User: Which surface of the target does the binder cover? The target is a Roadblock/LC7 domain-containing protein from Xanthomonadales, possibly just one domain of it, and the binder is a 73-residue minibinder.

Target sequence: MSANTVPFPVQSRQFGKYFEYSRYNEVVRAMHGMLAGIPDGQACVLSTLDGHHLAHAAAPMLDAPRLAAVSSSLANMAETLTRDLGQHGFVDMVVQTDGGIAVIQRVPRPGQQMVMLTATGHETNPGLLASLTRHCATTISTLCTPSRDR

Starting binder: SDALPELFPPKEPGAQPTPTAKRLAAAVREMAEDDSLTADAVLDRVRRVAEGDPRVRVRRDGDVVSITVLPAQ

In silico complex, binder last:
Amino acid sequence: MSANTVPFPVQSRQFGKYFEYSRYNEVVRAMHGMLAGIPDGQACVLSTLDGHHLAHAAAPMLDAPRLAAVSSSLANMAETLTRDLGQHGFVDMVVQTDGGIAVIQRVPRPGQQMVMLTATGHETNPGLLASLTRHCATTISTLCTPSRDR
Amino acid sequence: SDALPELFPPKEPGAQPTPTAKRLAAAVREMAEDDSLTADAVLDRVRRVAEGDPRVRVRRDGDVVSITVLPAQ
């Protein structure tokens, strides 16, 4: 029996602007799949450039909508820094803390880009984390619907 | 032409969506624009829009509300 099921993620209002709703589980699965390969993986958050949460894989205690807002702010600040240095844009942003590492990258999409944050402990080096994050972002980019606007 | 893909397309190509399928698709699009809705409010609206149609199933799993339209017989 073929039934039409539409998952509606109530906390991710803009999801339907970037993906068909039927893709929701595929997007989340890609994020969980990446984190499952990282022994000290903590979170992966996908957001719009305006800081709206789209999807995540994280422990329930983490505030994914707030992480989305913060990652978008950091990405915009990194872009400002690169312009002030006379450069053309950032490749990735690495945040190292006493508790771990986070990487912030753009996820390209015609029209409107997205931002991905991946956070781990110290066992994963920043270069590997950036590579894993880029691979996940590329997979998610292939799931996007074509934009109707620039 | 058509702007967005149908959320609840008919079983047969070229067939018209049922009135319930049309109402559900419109409701989903409206709810996507309303940032004040809780999952319970989404559930209640979907049930109201479905008007007791036995082919509509609605399930909540955390913050995801899944809306299923079973094929007509």
């Amino acid at each position: 029996m073929s039934a039409n099921t539409v998952p509606f993620p109530v906390q991710s209002r803009q999801f339907g602007k970037y993906f068909e709703y039927s893709r929701y589980n595929e997007v989340v699965r890609a994020m969980h799949g990446m984190l499952a390969g990282i022994p000290d993986g903590q979170a992966c958050v996908l957001s719009t450039l305006d800081g709206h949460h789209l999807a995540h894989a994280a422990a329930p205690m983490l505030d994914a909508p707030r992480l989305a807002a913060v990652s978008s702010s950091l990405a915009n600040m990194a872009e400002t820094l690169t312009r002030d240095l006379g450069q053309h844009g950032f490749v990735d942003m690495v945040v190292q803390t006493d508790g771990g590492i986070a990487v912030i990258q753009r996820v390209p999409r015609p029209g409107q880009q997205m931002v991905m944050l991946t956070a781990t402990g110290h066992e994963t080096n920043p270069g590997l984390l950036a590579s894993l994050t880029r691979h996940c972002a590329t997979t998610i980019s292939t799931l996007c619907t074509p934009s109707r606007d620039r | 032409s058509d702007a967005l893909p149908e959320l609840f397309p008919p079983k047969e190509p070229g067939a018209q969506p049922t009135p319930t399928a049309k109402r559900l698709a419109a409701a989903v699009r409206e709810m996507a624009e309303d940032d004040s809705l809780t999952a319970d409010a989404v559930l209640d609206r979907v049930r109201r829009v479905a008007e007791g149609d036995p082919r509509v199933r609605v399930r909540r799993d955390g913050d995801v509300v899944s809306i299923t339209v079973l094929p007509a017989q």

Model: Mainly the target's N-terminal stretch, including a strand from N4 to P9, and the helical surface beyond it around R13, Y21 and Y24. The binder's second strand pairs with that target strand, while both binder helices touch the target's F8. All structures and binding effects here, however believable, are computed rather than measured.

User: Would F8→P/L37→F/V64→L be expected to raise or lower binding, relative to the starting binder?

Model: It is predicted to lower it sharply. In the parent sequence, binder F8 rests on target V6, L37 hydrogen-bonds through its backbone to target R13, and V64 lies against target P7, P9 and Y24. The mutant has no reliably modelled complex, and no single edit can be blamed.

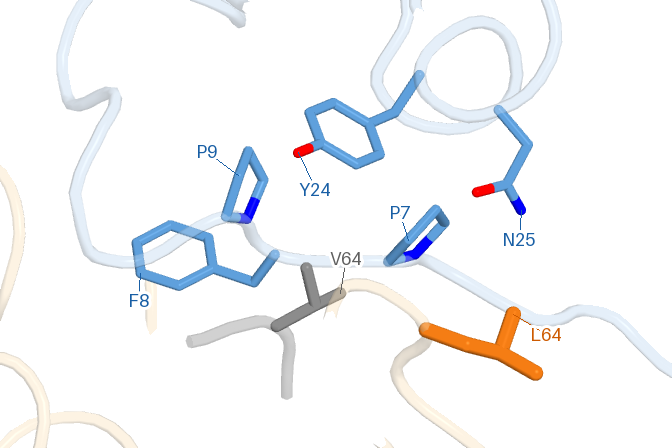
V64→L laid onto the parent's pose near target P7, P9 and Y24, with the old side chain gray, the new one orange and target residues blue. The close-ups each come from a single predicted structure, whose polar contacts are dashed; some don't hold up in repeat predictions, and the text doesn't count them.

User: If E33→R/V64→I/P71→K were adopted, would it be worth keeping?

Model: No, predicted binding declines. Binder E33 grazes target K17, whereas arginine, perhaps repelled by the like charge, makes no lasting contact. I64 keeps target P7 and Y24 but loses P9. K71 trades packing on target M1 for packing and a backbone hydrogen bond with S2. The backbone bond to target N4 also shifts from binder P9 to L7. The edits' separate costs are unknown.

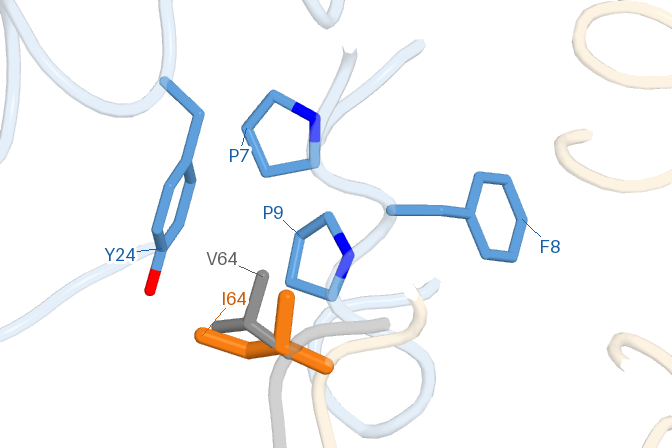
V64→I with target P7, F8, P9 and Y24.

User: Say we engineered A32→L into the binder. Gain, loss, or no real change?

Model: A large predicted loss. A32, on the binder's first helix, lightly touches target F8, R13 and Y21. With leucine, no dependable binding arrangement emerges, so its shape may not fit the space available in this parent sequence.

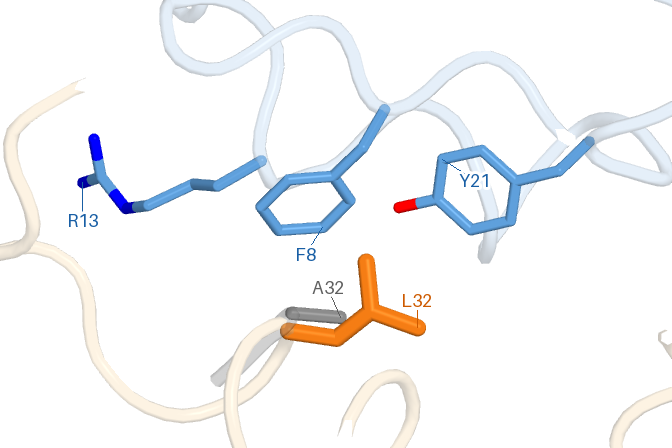
A32→L with target F8, R13 and Y21.

User: How would you rate D63→N as a modification?

Model: Neutral, most likely. Either residue in this binder loop pairs backbone to backbone with target V10 and leans on Q11, though binder V64 loses contact with target P9. The negative charge seems dispensable here. The edit is not kept.

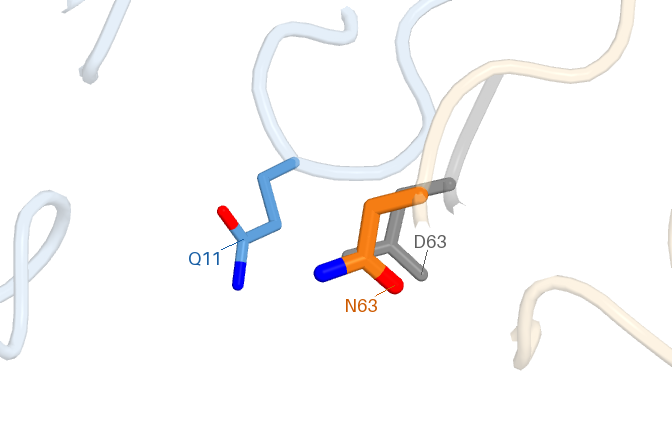
D63→N beside target Q11.

User: Is F8→L/E33→G/V65→P predicted to raise or lower binding?

Model: Lower it greatly, by prediction, with the binder's placement left uncertain. The edits alter binder F8's contact with target V6, put flexible glycine in a helix near target K17, and replace V65, which pairs with the backbone of target F8. Proline has no amide hydrogen for strand pairing, making it a suspect, but it is not tested alone.

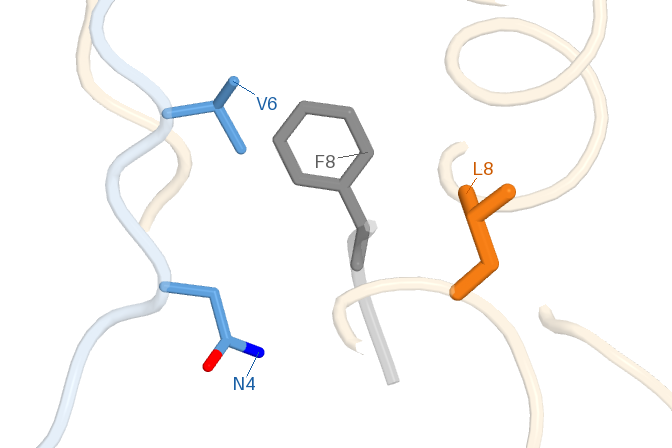
F8→L laid onto the parent's pose, with target N4 and V6.

User: Would V65→F be worth keeping?

Model: No, predicted binding falls steeply, and no trustworthy complex forms. Phenylalanine could in principle make the same backbone bond to target F8, so the trouble presumably lies in fitting a large ring where the binder's strand holds a compact valine.

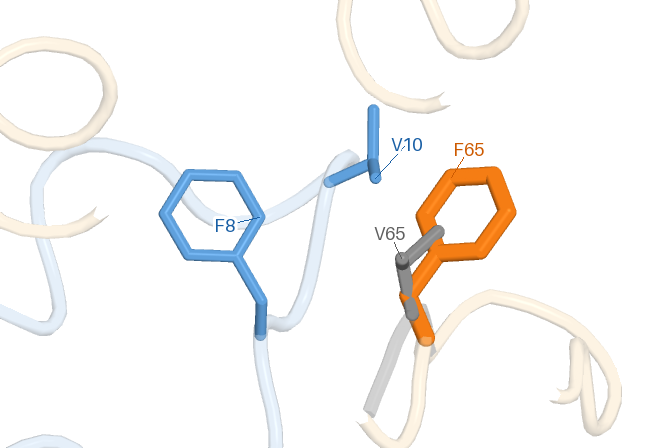
V65→F with target F8 and V10.

User: Say we put in A39→F. Gain, loss, or no real change?

Model: No real change is predicted. On the binder's second helix, the ring packs against target V10, which alanine only brushes. Binder V64 and P71 gain contacts with target F8 and A3 respectively, but binder D63 loses its backbone bond to V10 and its packing on Q11. These changes may cancel, and the parent sequence stays.

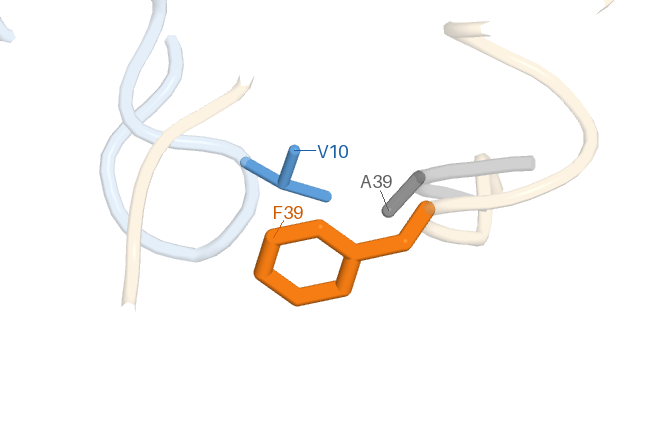
A39→F beside target V10.

User: How does P9→L/A21→G/S66→T rate?

Model: Probably neutral, so it is set aside. Binder P9 packs on target N4 and hydrogen-bonds to it, whereas leucine only skims it, and binder F8 supplies a backbone bond instead. Binder position 21 has no stable target contact either way, and T66, like serine, just grazes target T5, V6 and P7. Binder P71 adds a contact with target A3.

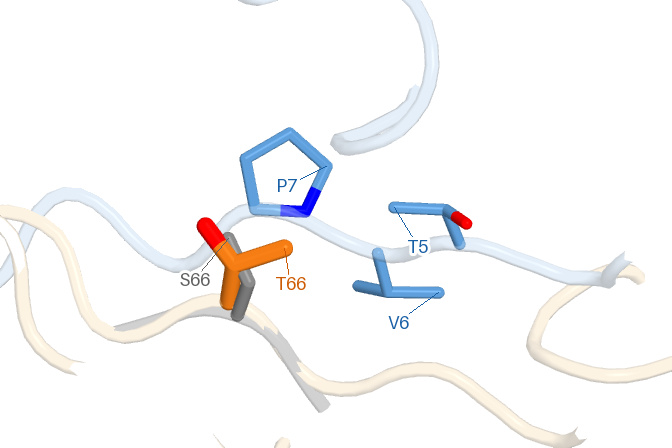
S66→T with target T5, V6 and P7.

User: Is V42→A expected to raise or lower binding?

Model: It is expected to raise it. V42, on the binder's second helix, packs against target F8 and V10, while alanine only just reaches V10. Elsewhere, binder E33 forms a salt bridge with target K17, and binder P71 gains target S2 and A3. A smaller side chain may let the surrounding surfaces settle together better. This mutant becomes the parent sequence.

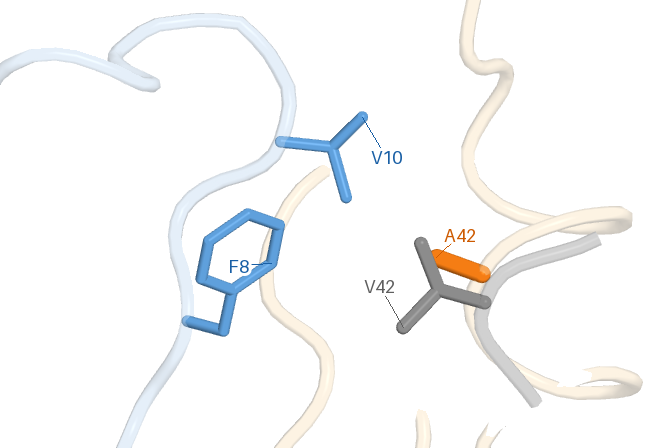
V42→A with target F8 and V10.

User: If V65→S were adopted, would it be worth keeping?

Model: No, binding is predicted to drop heavily, and the binder's position becomes unclear. Serine is small, polar and less suited to strands than valine. Since phenylalanine also fares badly, the pairing with target F8 seems to depend on valine's particular size and branched, nonpolar shape.

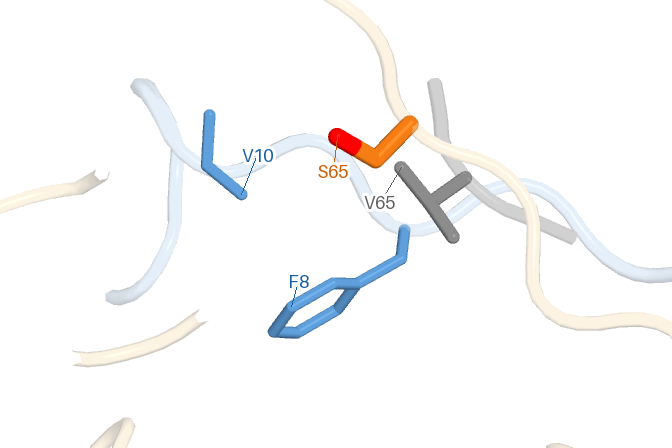
V65→S with target F8 and V10.

User: With V69→F in the binder, is it a gain, a loss, or no real change?

Model: No real change in predicted binding. This strand position keeps its backbone bond with target N4, while binder P9 loses both its hydrogen bond and its packing there. The ring is tolerated without evident benefit, and the parent sequence keeps valine.

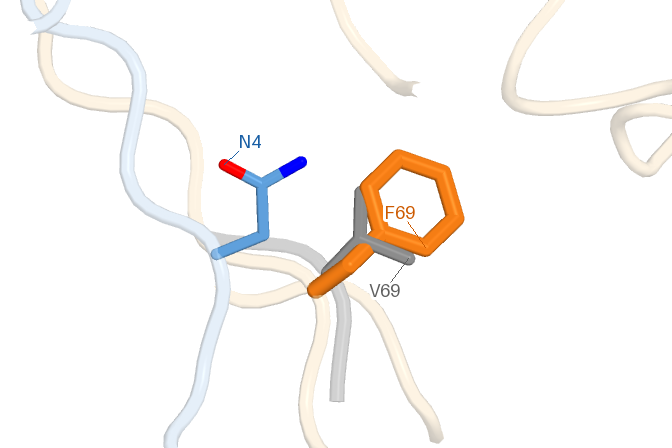
V69→F beside target N4.

User: Rate A39→R as a modification to the binder.

Model: Very harmful, most likely, with no credible docked structure. Binder position 39 sits by the nonpolar target V10. It accepts phenylalanine in the starting binder, so arginine's charge is a likelier problem than bulk alone, although the parent sequence has changed since.

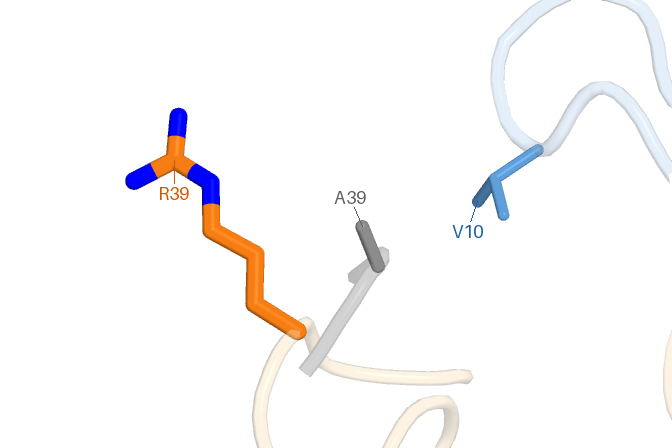
A39→R laid onto the parent's pose, beside target V10.

User: Would M31→F be expected to raise or lower binding?

Model: Lower it a great deal, according to the prediction. M31 reaches from the binder's first helix to target F8, and the mutant cannot be placed with any certainty. Flexible methionine may mould itself around the target's ring in a way that a second rigid ring cannot.

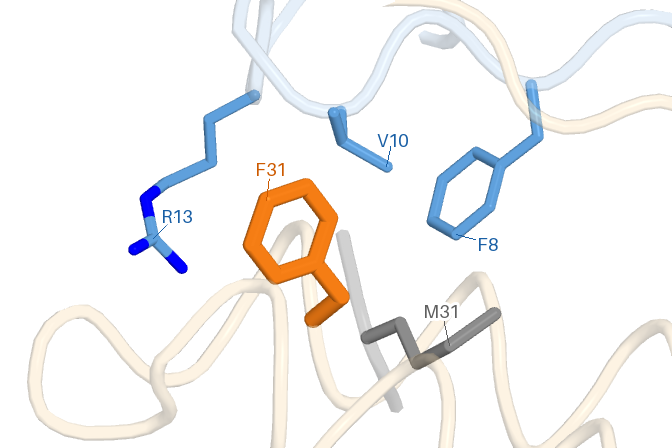
M31→F with target F8, V10 and R13.

User: Is E6→K worth adopting?

Model: Not especially; predicted binding barely changes. Neither residue in this binder loop holds a target contact. Binder E33 loses its salt bridge with target K17, and binder P9 and P71 lose packing on target N4 and S2, which suggests these contacts are not decisive.

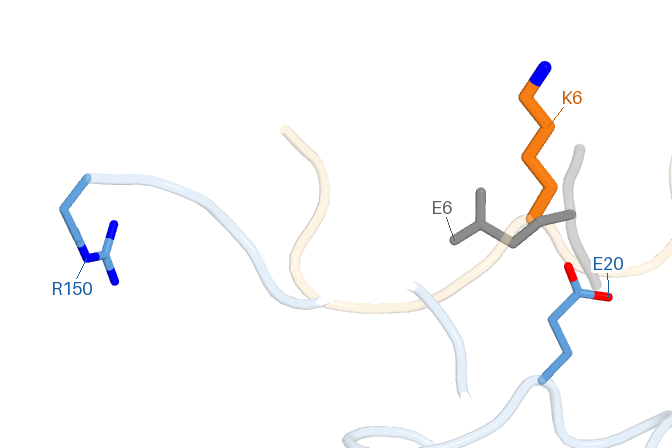
E6→K with target E20 and R150.

User: Say we engineered in A32→I. Gain, loss, or no real change?

Model: A predicted gain. Isoleucine packs on target F8 and Y21, which alanine scarcely touches. Binder M31 and L37 gain a backbone hydrogen bond and packing, respectively, with target R13, and binder L4 meets target G16. Binder V28 lets go of target Y21, and binder P9 loosens from target N4.

The contrast with leucine may reflect isoleucine's branching nearer the backbone, or room made by V42→A, which the leucine mutant lacks. I32 joins the parent sequence.

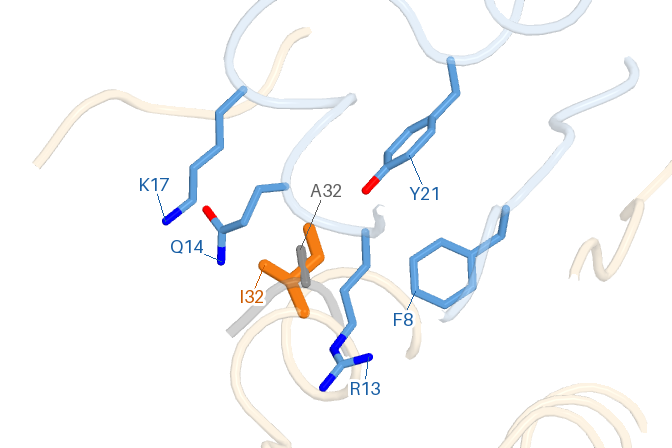
A32→I with target F8, R13, K17 and Y21.

User: How would you rate P9→L/S66→T/V69→F?

Model: Beneficial, most likely, and all three are carried forward. Their own contacts hardly change: binder L9 skims target N4, T66 skims target T5, V6 and P7, and F69 keeps the backbone bond with N4. Further off, binder A39 and A42 now pack on target V10, while binder L4, P5 and L37 lose target G16, E20 and F8 respectively. Each edit has appeared in a neutral mutant, so the benefit may depend on their combination or on I32.

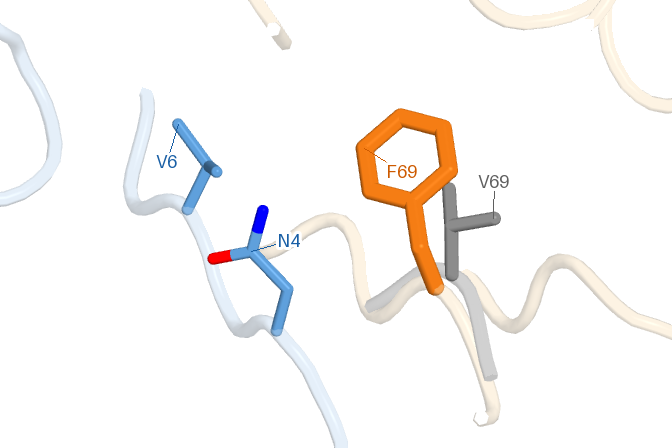
V69→F with target N4 and V6.

User: Relative to this parent sequence, would D34→Q be predicted to raise or lower binding?

Model: It is expected to lower it substantially. The binder loop keeps its backbone bond to target R13, but binder D63 loses its packing on target V10 and its side-chain hydrogen bonds to the backbone of V10 and Q11. Aspartate's charge may suit the nearby arginine, or its short side chain may shape the loop. The contacts do not show how the effect reaches D63.

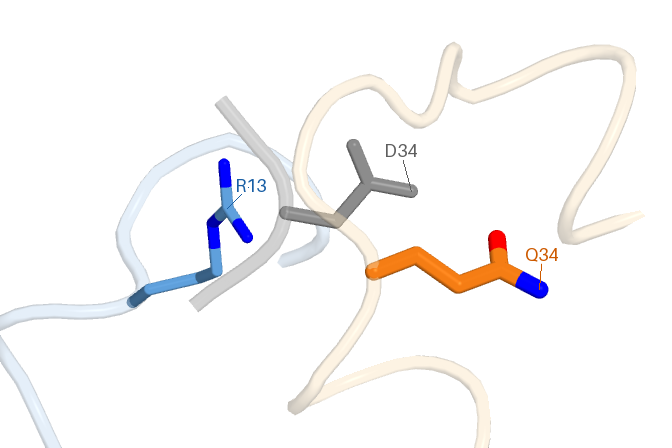
D34→Q beside target R13.

User: If F69→V were adopted, would it be worth keeping?

Model: No, predicted binding declines sharply, and no convincing complex remains. Valine makes the same backbone bond with target N4 in earlier designs, so that contact does not explain it. The ring apparently matters once the binder carries L9, T66 and I32, despite being neutral before.

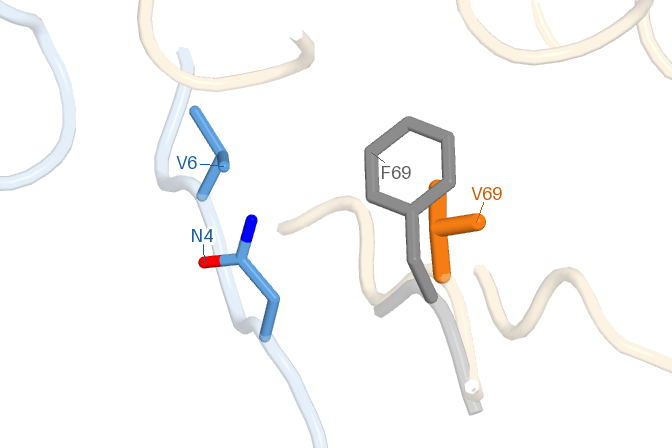
F69→V laid onto the parent's pose, with target N4 and V6.

User: Say we made F8→E/V64→A/I67→L. Gain, loss, or no real change?

Model: A large predicted loss, with the binding geometry unresolved. Binder position 8 brings a charge beside nonpolar target V6, alanine at 64 offers less surface to target P7 and P9, and leucine is a weaker strand former than the isoleucine pairing with V6. Any of these could contribute.

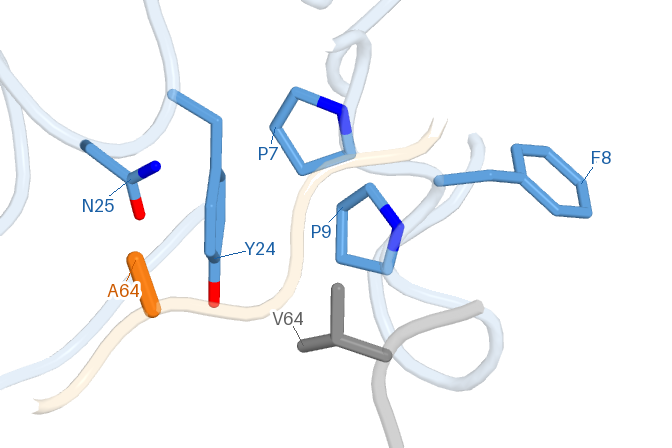
V64→A laid onto the parent's pose, with target P7, P9 and Y24.

User: Which design comes out best overall?

Model: The one carrying P9→L/A32→I/V42→A/S66→T/V69→F. It is predicted to bind far better than the starting binder, with a confidently modelled interface.

Its sequence: SDALPELFLPKEPGAQPTPTAKRLAAAVREMIEDDSLTADAALDRVRRVAEGDPRVRVRRDGDVVTITFLPAQ

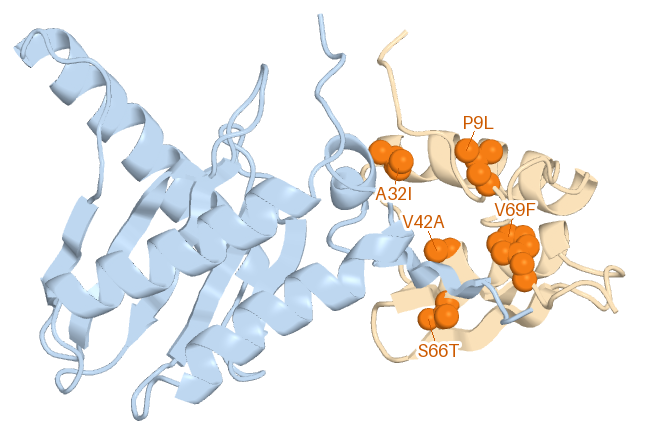
The whole final complex, target pale blue and binder pale orange, with side chains that differ from the start as orange spheres.

User: So what does this target want from a binder?

Model: The predictions favor a paired strand backed by closely fitted nonpolar side chains. Binder D63, V65, I67 and F69 make backbone bonds with target V10, F8, V6 and N4, and binder T68 hydrogen-bonds to target T5. Position 65 does best with valine, and 69 needs its ring in the final setting.

On the binder's helices, the predictions favor flexible M31 against target F8, branched I32 against target Y21, and small A42 beside target V10. Aspartate is preferred at binder position 34, by target R13, while the charges at binder positions 6 and 63 seem to matter little. Binder F8 and V64 are sensible to retain, though they are changed only alongside other edits.

The substitutions to avoid in the binder, each predicted to be very costly where tried, are phenylalanine or serine at 65, phenylalanine at 31, leucine at 32, glutamine at 34 and arginine at 39.